# Mutating an antibody Fv against a putative Se/S carrier protein

The target is a putative Se/S carrier protein-like domain-containing protein from Bacillota.

Target sequence (residues written without a prefix): MRPKKLQCVVTFQTTTEAMTFEKVAKAAGLSGRIIPLPRAIAAGCGLAWKEDPKYRVLLERLINEHNLVYNKIYELVI

Starting Fv (H: for heavy, L: for light, each numbered sequentially): VH: QITLKESGPTLVKPTQTLTLTCTVSGFSVEDQNVHWIRQPPGKALEWLGVIFIFNIKKYNAAFMSRLTITKDNSKNQVVLTMNNMDPVDTATYYCARNGDKGPAFGYWGQGTLVTVSS VL: DIQMTQSPSSLSASVGDRVTITCKASQDILDFLAWYQQKPGKAPKLLIYDADTRQTGVPDRFSGSGYGTDFTFTISSLQPEDIATYFCQQTLEYPLTFGQGTKLEIK

This is the structural model for those sequences.
């Protein structure tokens, strides 16, 4: 059984927002990935970006630098 | 295999404009950010700037008045232009990208030495 | 801008010795620190990223540690092929900045 970890979870309103976010994050060398939206979260898009919380500072920088559109950032044990 | 290769003139006269081209293979400049870094002989590396996948640019403020970074997606190339060259700009110039994980530079070109002299 | 200061600027050691190099950041950079090896006439080679994570293919004699402003790079048992200059770099904020380097020689 794989242990659950605190993760940074970015949610979106549209699939286009999710895919654009993924492309920018991967280009910056972040190791996160698109996941199905966790059941505890209501959002407009069924996709989310999962990232190690240590990279939250870099995610926020990327959002500002690229004017990325997203819904909300959560920290969840998953 | 991921590669980057710098090309351009190796000798430039003071006041002239330097143009260097980074040709990449094994990835697309549409999918990865490309940085320029230089190293004066015997000195520390200096980060010059980056061009991001959607054509947003960030320059080191020390050089930004003279520096332009552009790219050509169809040729898979990134171009550095630096105006008003001076002998203190003599350095090996590198293009680089982040490694597969994390923001550090895992892939570097071989570098090209540019000498600025009369 | 975040300044990176390495210590020492040069050192000489024997094969088999444990070598330690330090790097200080002028501001908190969390663990966003990389270490590079550079041999004469060559591009830098990434050894360590995120302060303590080895790049793929890097021998396990190379290690890093630290958080915040104080970082350490260690070669546990020096080999002849480890003659090089070693640099730290902060990867947190633009402009990205490098330490001035530590030249390592074999006695």
């Amino acid at each position: 059984m794989r242990p659950k970890k605190l993760q940074c979870v970015v949610t979106f309103q549209t699939t286009t927002e999710a895919m654009t976010f993924e492309k920018v994050a991967k280009a910056a060398g972040l190791s996160g990935r698109i996941i199905p939206l966790p059941r505890a979260i209501a959002a407009g898009c069924g996709l989310a970006w999962k990232e190690d919380p240590k990279y939250r500072v870099l995610l926020e920088r990327l959002i500002n630098e690229h004017n990325l559109v997203y819904n909300k950032i959560y920290e969840l044990v998953i | 295999q991921i590669t980057l290769k710098e090309s351009g003139p190796t000798l430039v006269k003071p006041t002239q404009t330097l143009t260097l081209t980074c040709t990449v293979s094994g990835f697309s400049v549409e999918d990865q950010n490309v940085h320029w870094i230089r190293q004066p002989p015997g000195k520390a590396l200096e980060w010059l700037g980056v061009i991001f996948i959607f054509n947003i640019k960030k320059y080191n403020a020390a050089f930004m008045s003279r520096l332009t970074i552009t790219k050509d997606n169809s040729k898979n190339q990134v171009v550095l232009t630096m105006n008003n060259m001076d002998p203190v700009d003599t350095a090996t110039y590198y293009c680089a990208r982040n490694g597969d994980k994390g923001p550090a530079f895992g892939y570097w070109g071989q570098g090209t030495l540019v000498t600025v002299s009369s | 801008d975040i300044q990176m200061t390495q210590s020492p600027s040069s050192l000489s050691a024997s094969v088999g010795d444990r070598v330690t190099i330090t790097c200080k950041a002028s501001q908190d950079i969390l663990d966003f620190l990389a270490w590079y090896q550079q041999k004469p006439g060559k591009a830098p080679k990434l050894l360590i990223y995120d302060a303590d994570t080895r790049q793929t293919g890097v021998p396990d004699r190379f290690s890093g540690s630290g958080y915040g402003t104080d970082f350490t790079f260690t070669i546990s048992s020096l080999q002849p092929e480890d003659i090089a200059t070693y640099f730290c770099q902060q990867t947190l904020e633009y402009p990205l900045t490098f330490g001035q380097g530590t030249k390592l020689e074999i006695k």

All structures and binding outcomes here come from computation, and none has been measured.

## 1. L:L30→W

L:L30, in CDR-L1, only grazes the target's V57. It would seem that tryptophan leaves predicted affinity lower. The larger ring still only brushes V57, and L:D50 stops packing on Y55, so the bulk may disturb its neighbours.

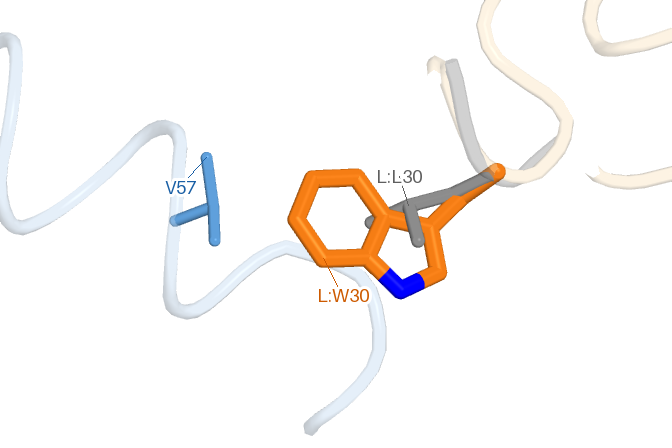
L:L30→W beside V57, with the old side chain gray, the new one orange and the target's residues blue. These views use one predicted model apiece and draw its polar contacts as dashes; only those that persist from model to model count as bonds in the text.

## 2. H:N98→W

H:N98, in CDR-H3, lightly touches A27, A28 and G29. The tryptophan variant's modelled engagement with the target likely fades. The ring packs against A28, but H:N33 loses its hydrogen bond to the A27 backbone, suggesting that an indole is too large here.

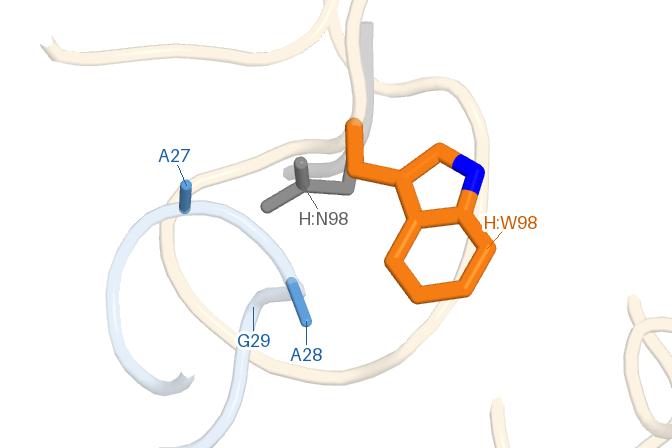
H:N98→W with target residues A27, A28 and G29.

## 3. L:Y94→H

L:Y94, in CDR-L3, rests against E65. Histidine is predicted to leave binding about unchanged. It hydrogen-bonds to E65, and H:K58 gains a salt bridge there, but losing the H:N33 bond to A27 may offset both. The incumbent stays.

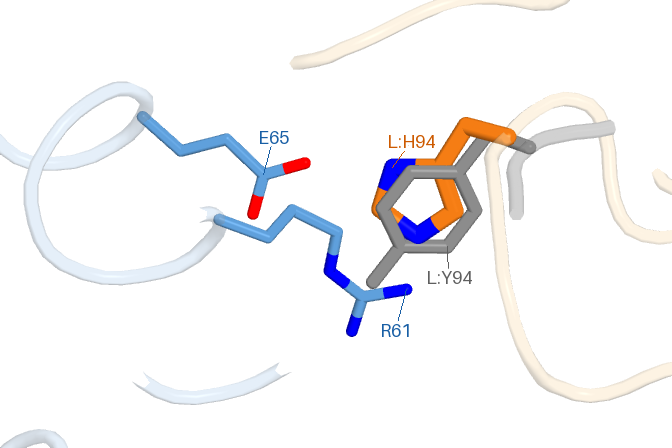
L:Y94→H with target residues R61 and E65.

## 4. H:D31→K

H:D31, in CDR-H1, forms a salt bridge with K23. Lysine would seem to leave predicted affinity far lower. The model finds no reliable binding mode, plausibly because an attractive pair has become two positive charges facing each other.

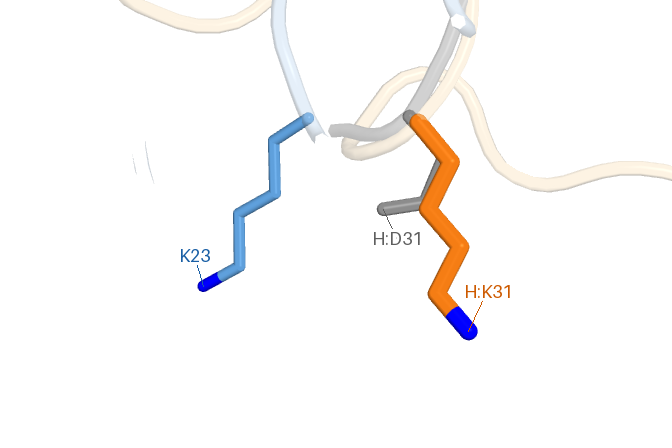
H:D31→K with the target's K23.

## 5. H:Q32→R

H:Q32, also in CDR-H1, skims K26 and A27. The arginine variant's computed engagement likely remains steady, and the mutation is not kept. Despite added contacts elsewhere, arginine itself stays just as peripheral, which may be why it matters little.

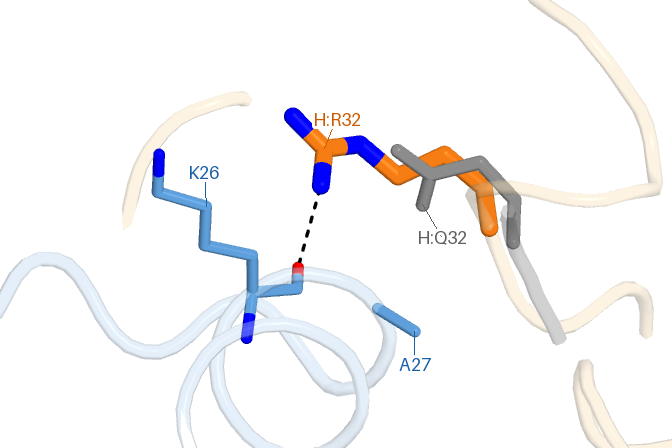
H:Q32→R with target residues K26 and A27.

## 6. H:P103→G

H:P103, in CDR-H3, packs against the target's L58. Glycine is predicted to weaken binding severely, and no dependable complex emerges. It removes a hydrophobic ring and frees the backbone, so both lost packing and a floppier loop could contribute.

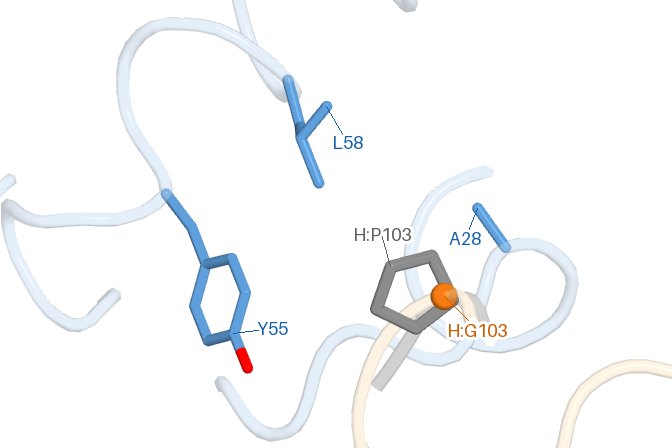
H:P103→G laid onto the incumbent's pose, with target residues A28, Y55 and L58.

## 7. H:K101→R

H:K101, in CDR-H3, makes glancing contact with G29 and S31. It would seem that arginine leaves predicted affinity about where it was. It adds a hydrogen bond to S31, but either long, basic side chain apparently serves. Lysine stays.

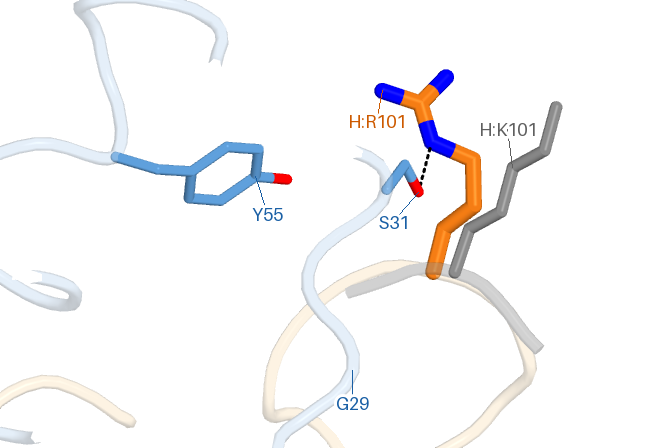
H:K101→R with target residues G29, S31 and Y55.

## 8. H:I53→Y

H:I53, in CDR-H2, nestles against K23, V24 and A27 on a target helix. The tyrosine variant's modelled engagement likely fades sharply. The Fv can no longer be placed with confidence, perhaps because a long aromatic side chain cannot fit where compact isoleucine does.

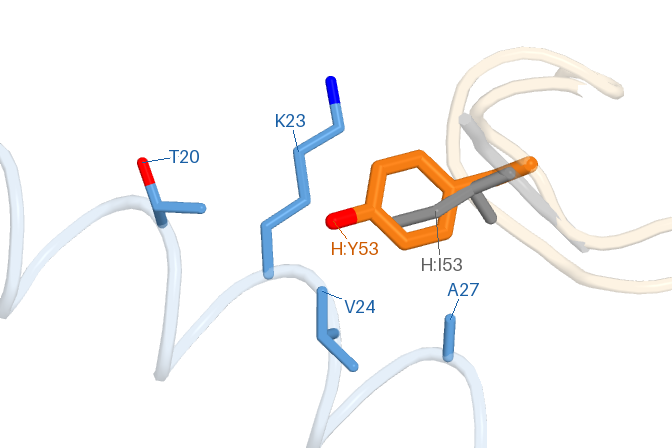
H:I53→Y laid onto the incumbent's pose, with target residues T20, K23, V24 and A27.

## 9. H:E30→D

H:E30, in CDR-H1, only just reaches K23. Aspartate is predicted to leave binding essentially unchanged and is not adopted. A backbone hydrogen bond to K23 appears, but shortening this peripheral acid seems to matter little.

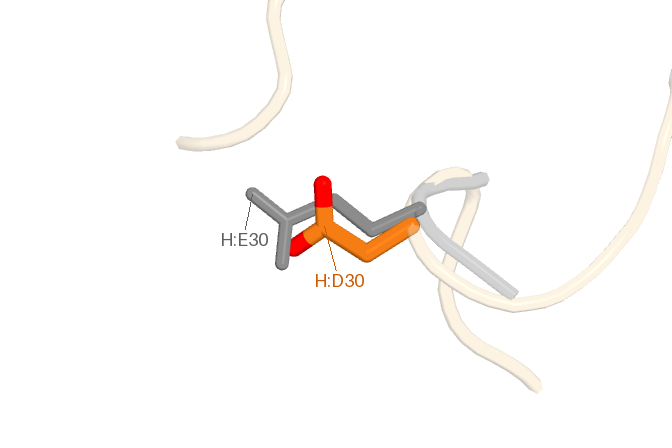
H:E30→D, with no target residue close enough to be drawn.

## 10. H:N98→F

This candidate returns to H:N98 and its faint contacts with A27, A28 and G29. With phenylalanine, computed engagement likely remains steady, so asparagine stays. The ring lies against A28 and G29 while the H:N33 bond to A27 survives, which may explain why it is tolerated better than tryptophan.

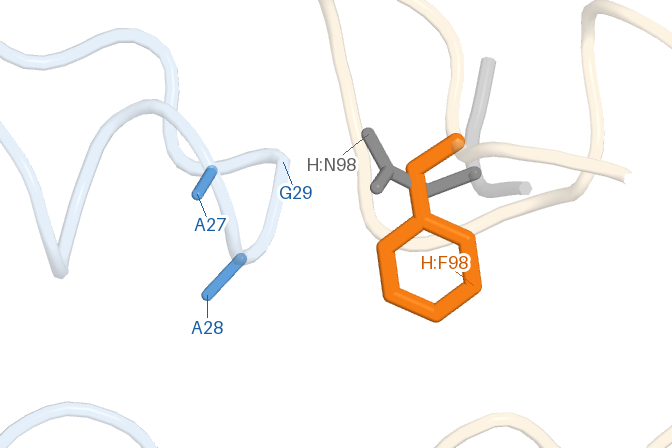
H:N98→F with target residues A27, A28 and G29.

## 11. H:K101→S

The incumbent's H:K101 still brushes G29 and S31. Serine would seem to leave predicted affinity lower. Only the faint G29 contact remains. Since arginine is tolerated, this position probably needs the reach to S31, the positive charge, or both.

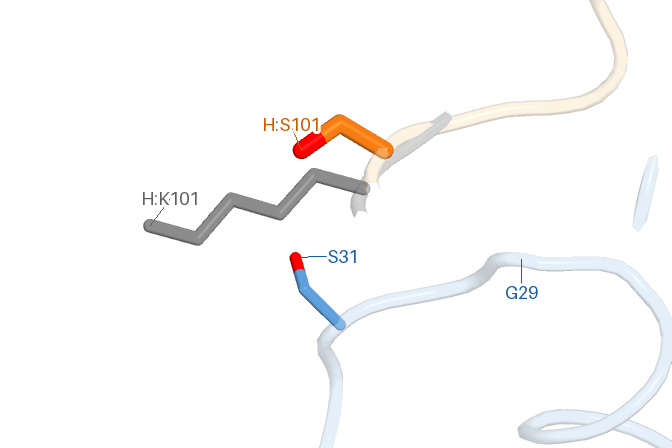
H:K101→S with target residues G29 and S31.

## 12. L:L92→W

L:L92, in CDR-L3, hydrogen-bonds to R61 through its backbone. Tryptophan is predicted to weaken binding. It keeps that bond and packs against V57 and R61, but H:P103 and L:F32 lose their packing on the target's L58, as does L:D50 on Y55. The local gain appears to unseat the surrounding interface.

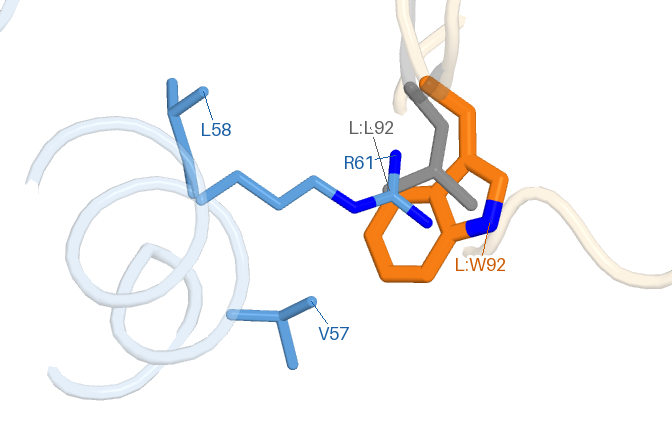
L:L92→W with target residues V57, L58 and R61.

## 13. H:F54→D

H:F54, in CDR-H2, leans on V24. It would seem that aspartate leaves predicted affinity higher, and this candidate becomes the incumbent. H:D54 packs against the target's H66 and hydrogen-bonds to it. A small polar partner for that histidine is probably worth more than a ring on V24.

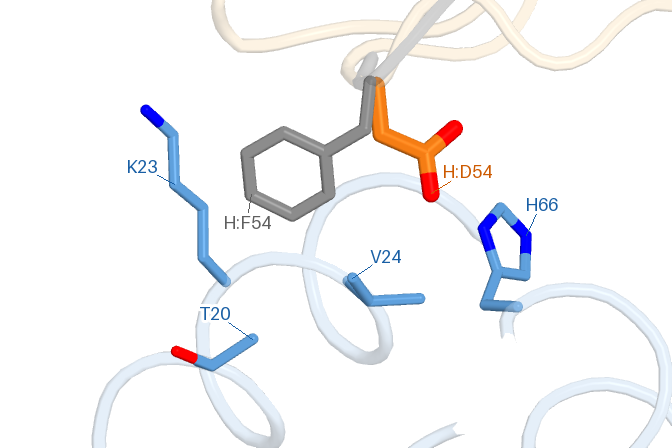
H:F54→D with target residues T20, K23, V24 and H66.

## 14. H:K58→Y

In the new incumbent, H:K58 of CDR-H2 lies against E65. The tyrosine variant's modelled engagement likely falls steeply, with no trustworthy docking left. A flexible cation presumably suits this acidic spot much better than a stiff, neutral ring.

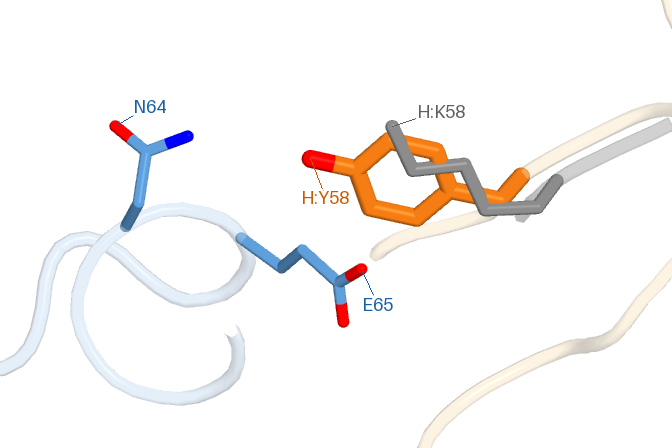
H:K58→Y with target residues N64 and E65.

## 15. L:D31→E

L:D31, in CDR-L1, makes a salt bridge with K54. Glutamate is predicted to strengthen binding and joins H:F54→D in the incumbent. The longer side chain packs against K54 but no longer forms the salt bridge, so the contacts do not readily explain the gain.

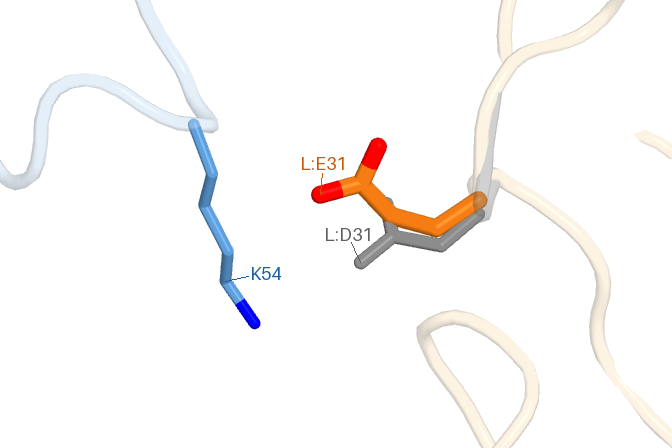
L:D31→E with the target's K54.

## 16. H:G102→I

H:G102, in CDR-H3, shares a backbone-to-backbone hydrogen bond with G29. Isoleucine would seem to leave predicted affinity higher, and it is carried forward. The bond persists, while H:K101 now packs against S31, and L:F32 and L:L92 against V57. The branched residue may restrict the loop to a shape that seats its neighbours better.

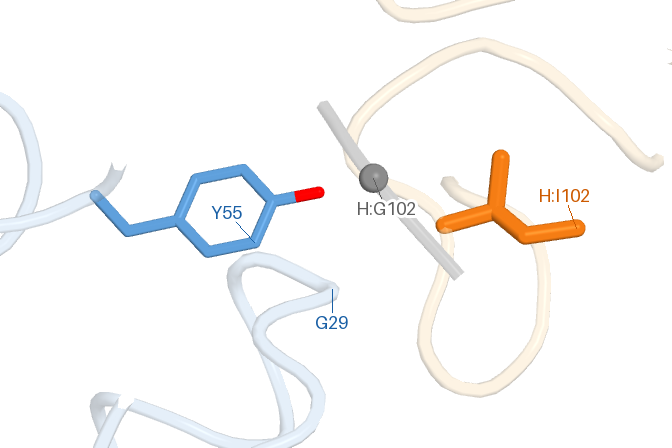
H:G102→I with target residues G29 and Y55.

## 17. H:D54→T

H:D54 meets the target's H66 through packing and a hydrogen bond. The threonine variant's computed engagement likely remains steady, so aspartate stays. Threonine keeps both interactions, suggesting that small size and hydrogen bonding matter more here than negative charge.

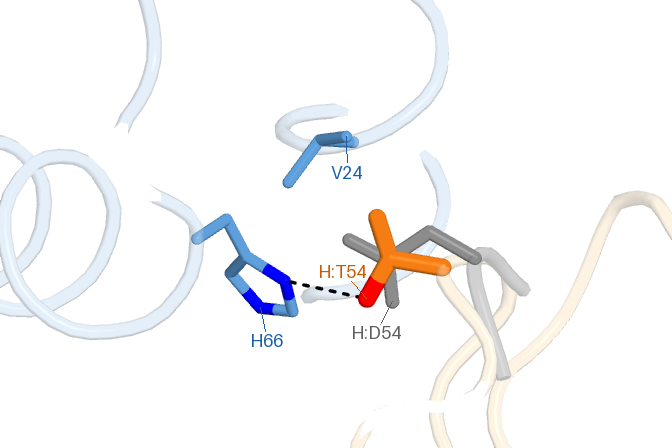
H:D54→T with target residues V24 and H66.

## The best design and what the predictions favor

The best design is H:F54→D + L:D31→E + H:G102→I, which has a confidently modelled interface and is predicted to bind far better than the starting Fv.

Final sequence: VH: QITLKESGPTLVKPTQTLTLTCTVSGFSVEDQNVHWIRQPPGKALEWLGVIFIDNIKKYNAAFMSRLTITKDNSKNQVVLTMNNMDPVDTATYYCARNGDKIPAFGYWGQGTLVTVSS VL: DIQMTQSPSSLSASVGDRVTITCKASQDILEFLAWYQQKPGKAPKLLIYDADTRQTGVPDRFSGSGYGTDFTFTISSLQPEDIATYFCQQTLEYPLTFGQGTKLEIK

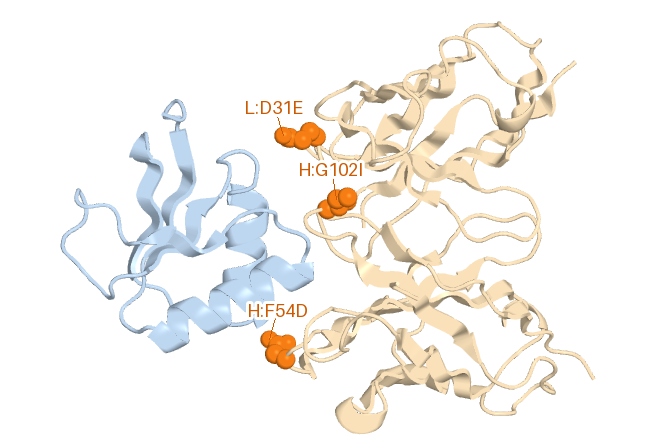
The whole final complex, with the target pale blue, the binder pale orange and side chains that differ from the start as orange spheres.

Along the target helix bearing K23, the predictions favor an acid at H:31, a compact hydrophobe at H:53 and an intact hydrogen bond from H:N33 to the A27 backbone. Near the target's E65 and H66, they favor lysine at H:58 and a small hydrogen-bonding residue, aspartate or threonine, at H:54.

In CDR-H3, they prefer a long, basic residue at H:101, isoleucine over glycine at H:102, and proline at H:103 against the target's L58. In the light chain, glutamate is preferred at L:31 beside K54, while L:F32, L:D50, L:L92 and L:Y94 cover the surface from K54 to E65.

The largest predicted losses come from reversing the charge at H:31, placing glycine at H:103, or putting tyrosine at H:53 or H:58. The models also disfavor serine at H:101 and tryptophan at L:30, L:92 or H:98, where added bulk comes with lost contacts elsewhere.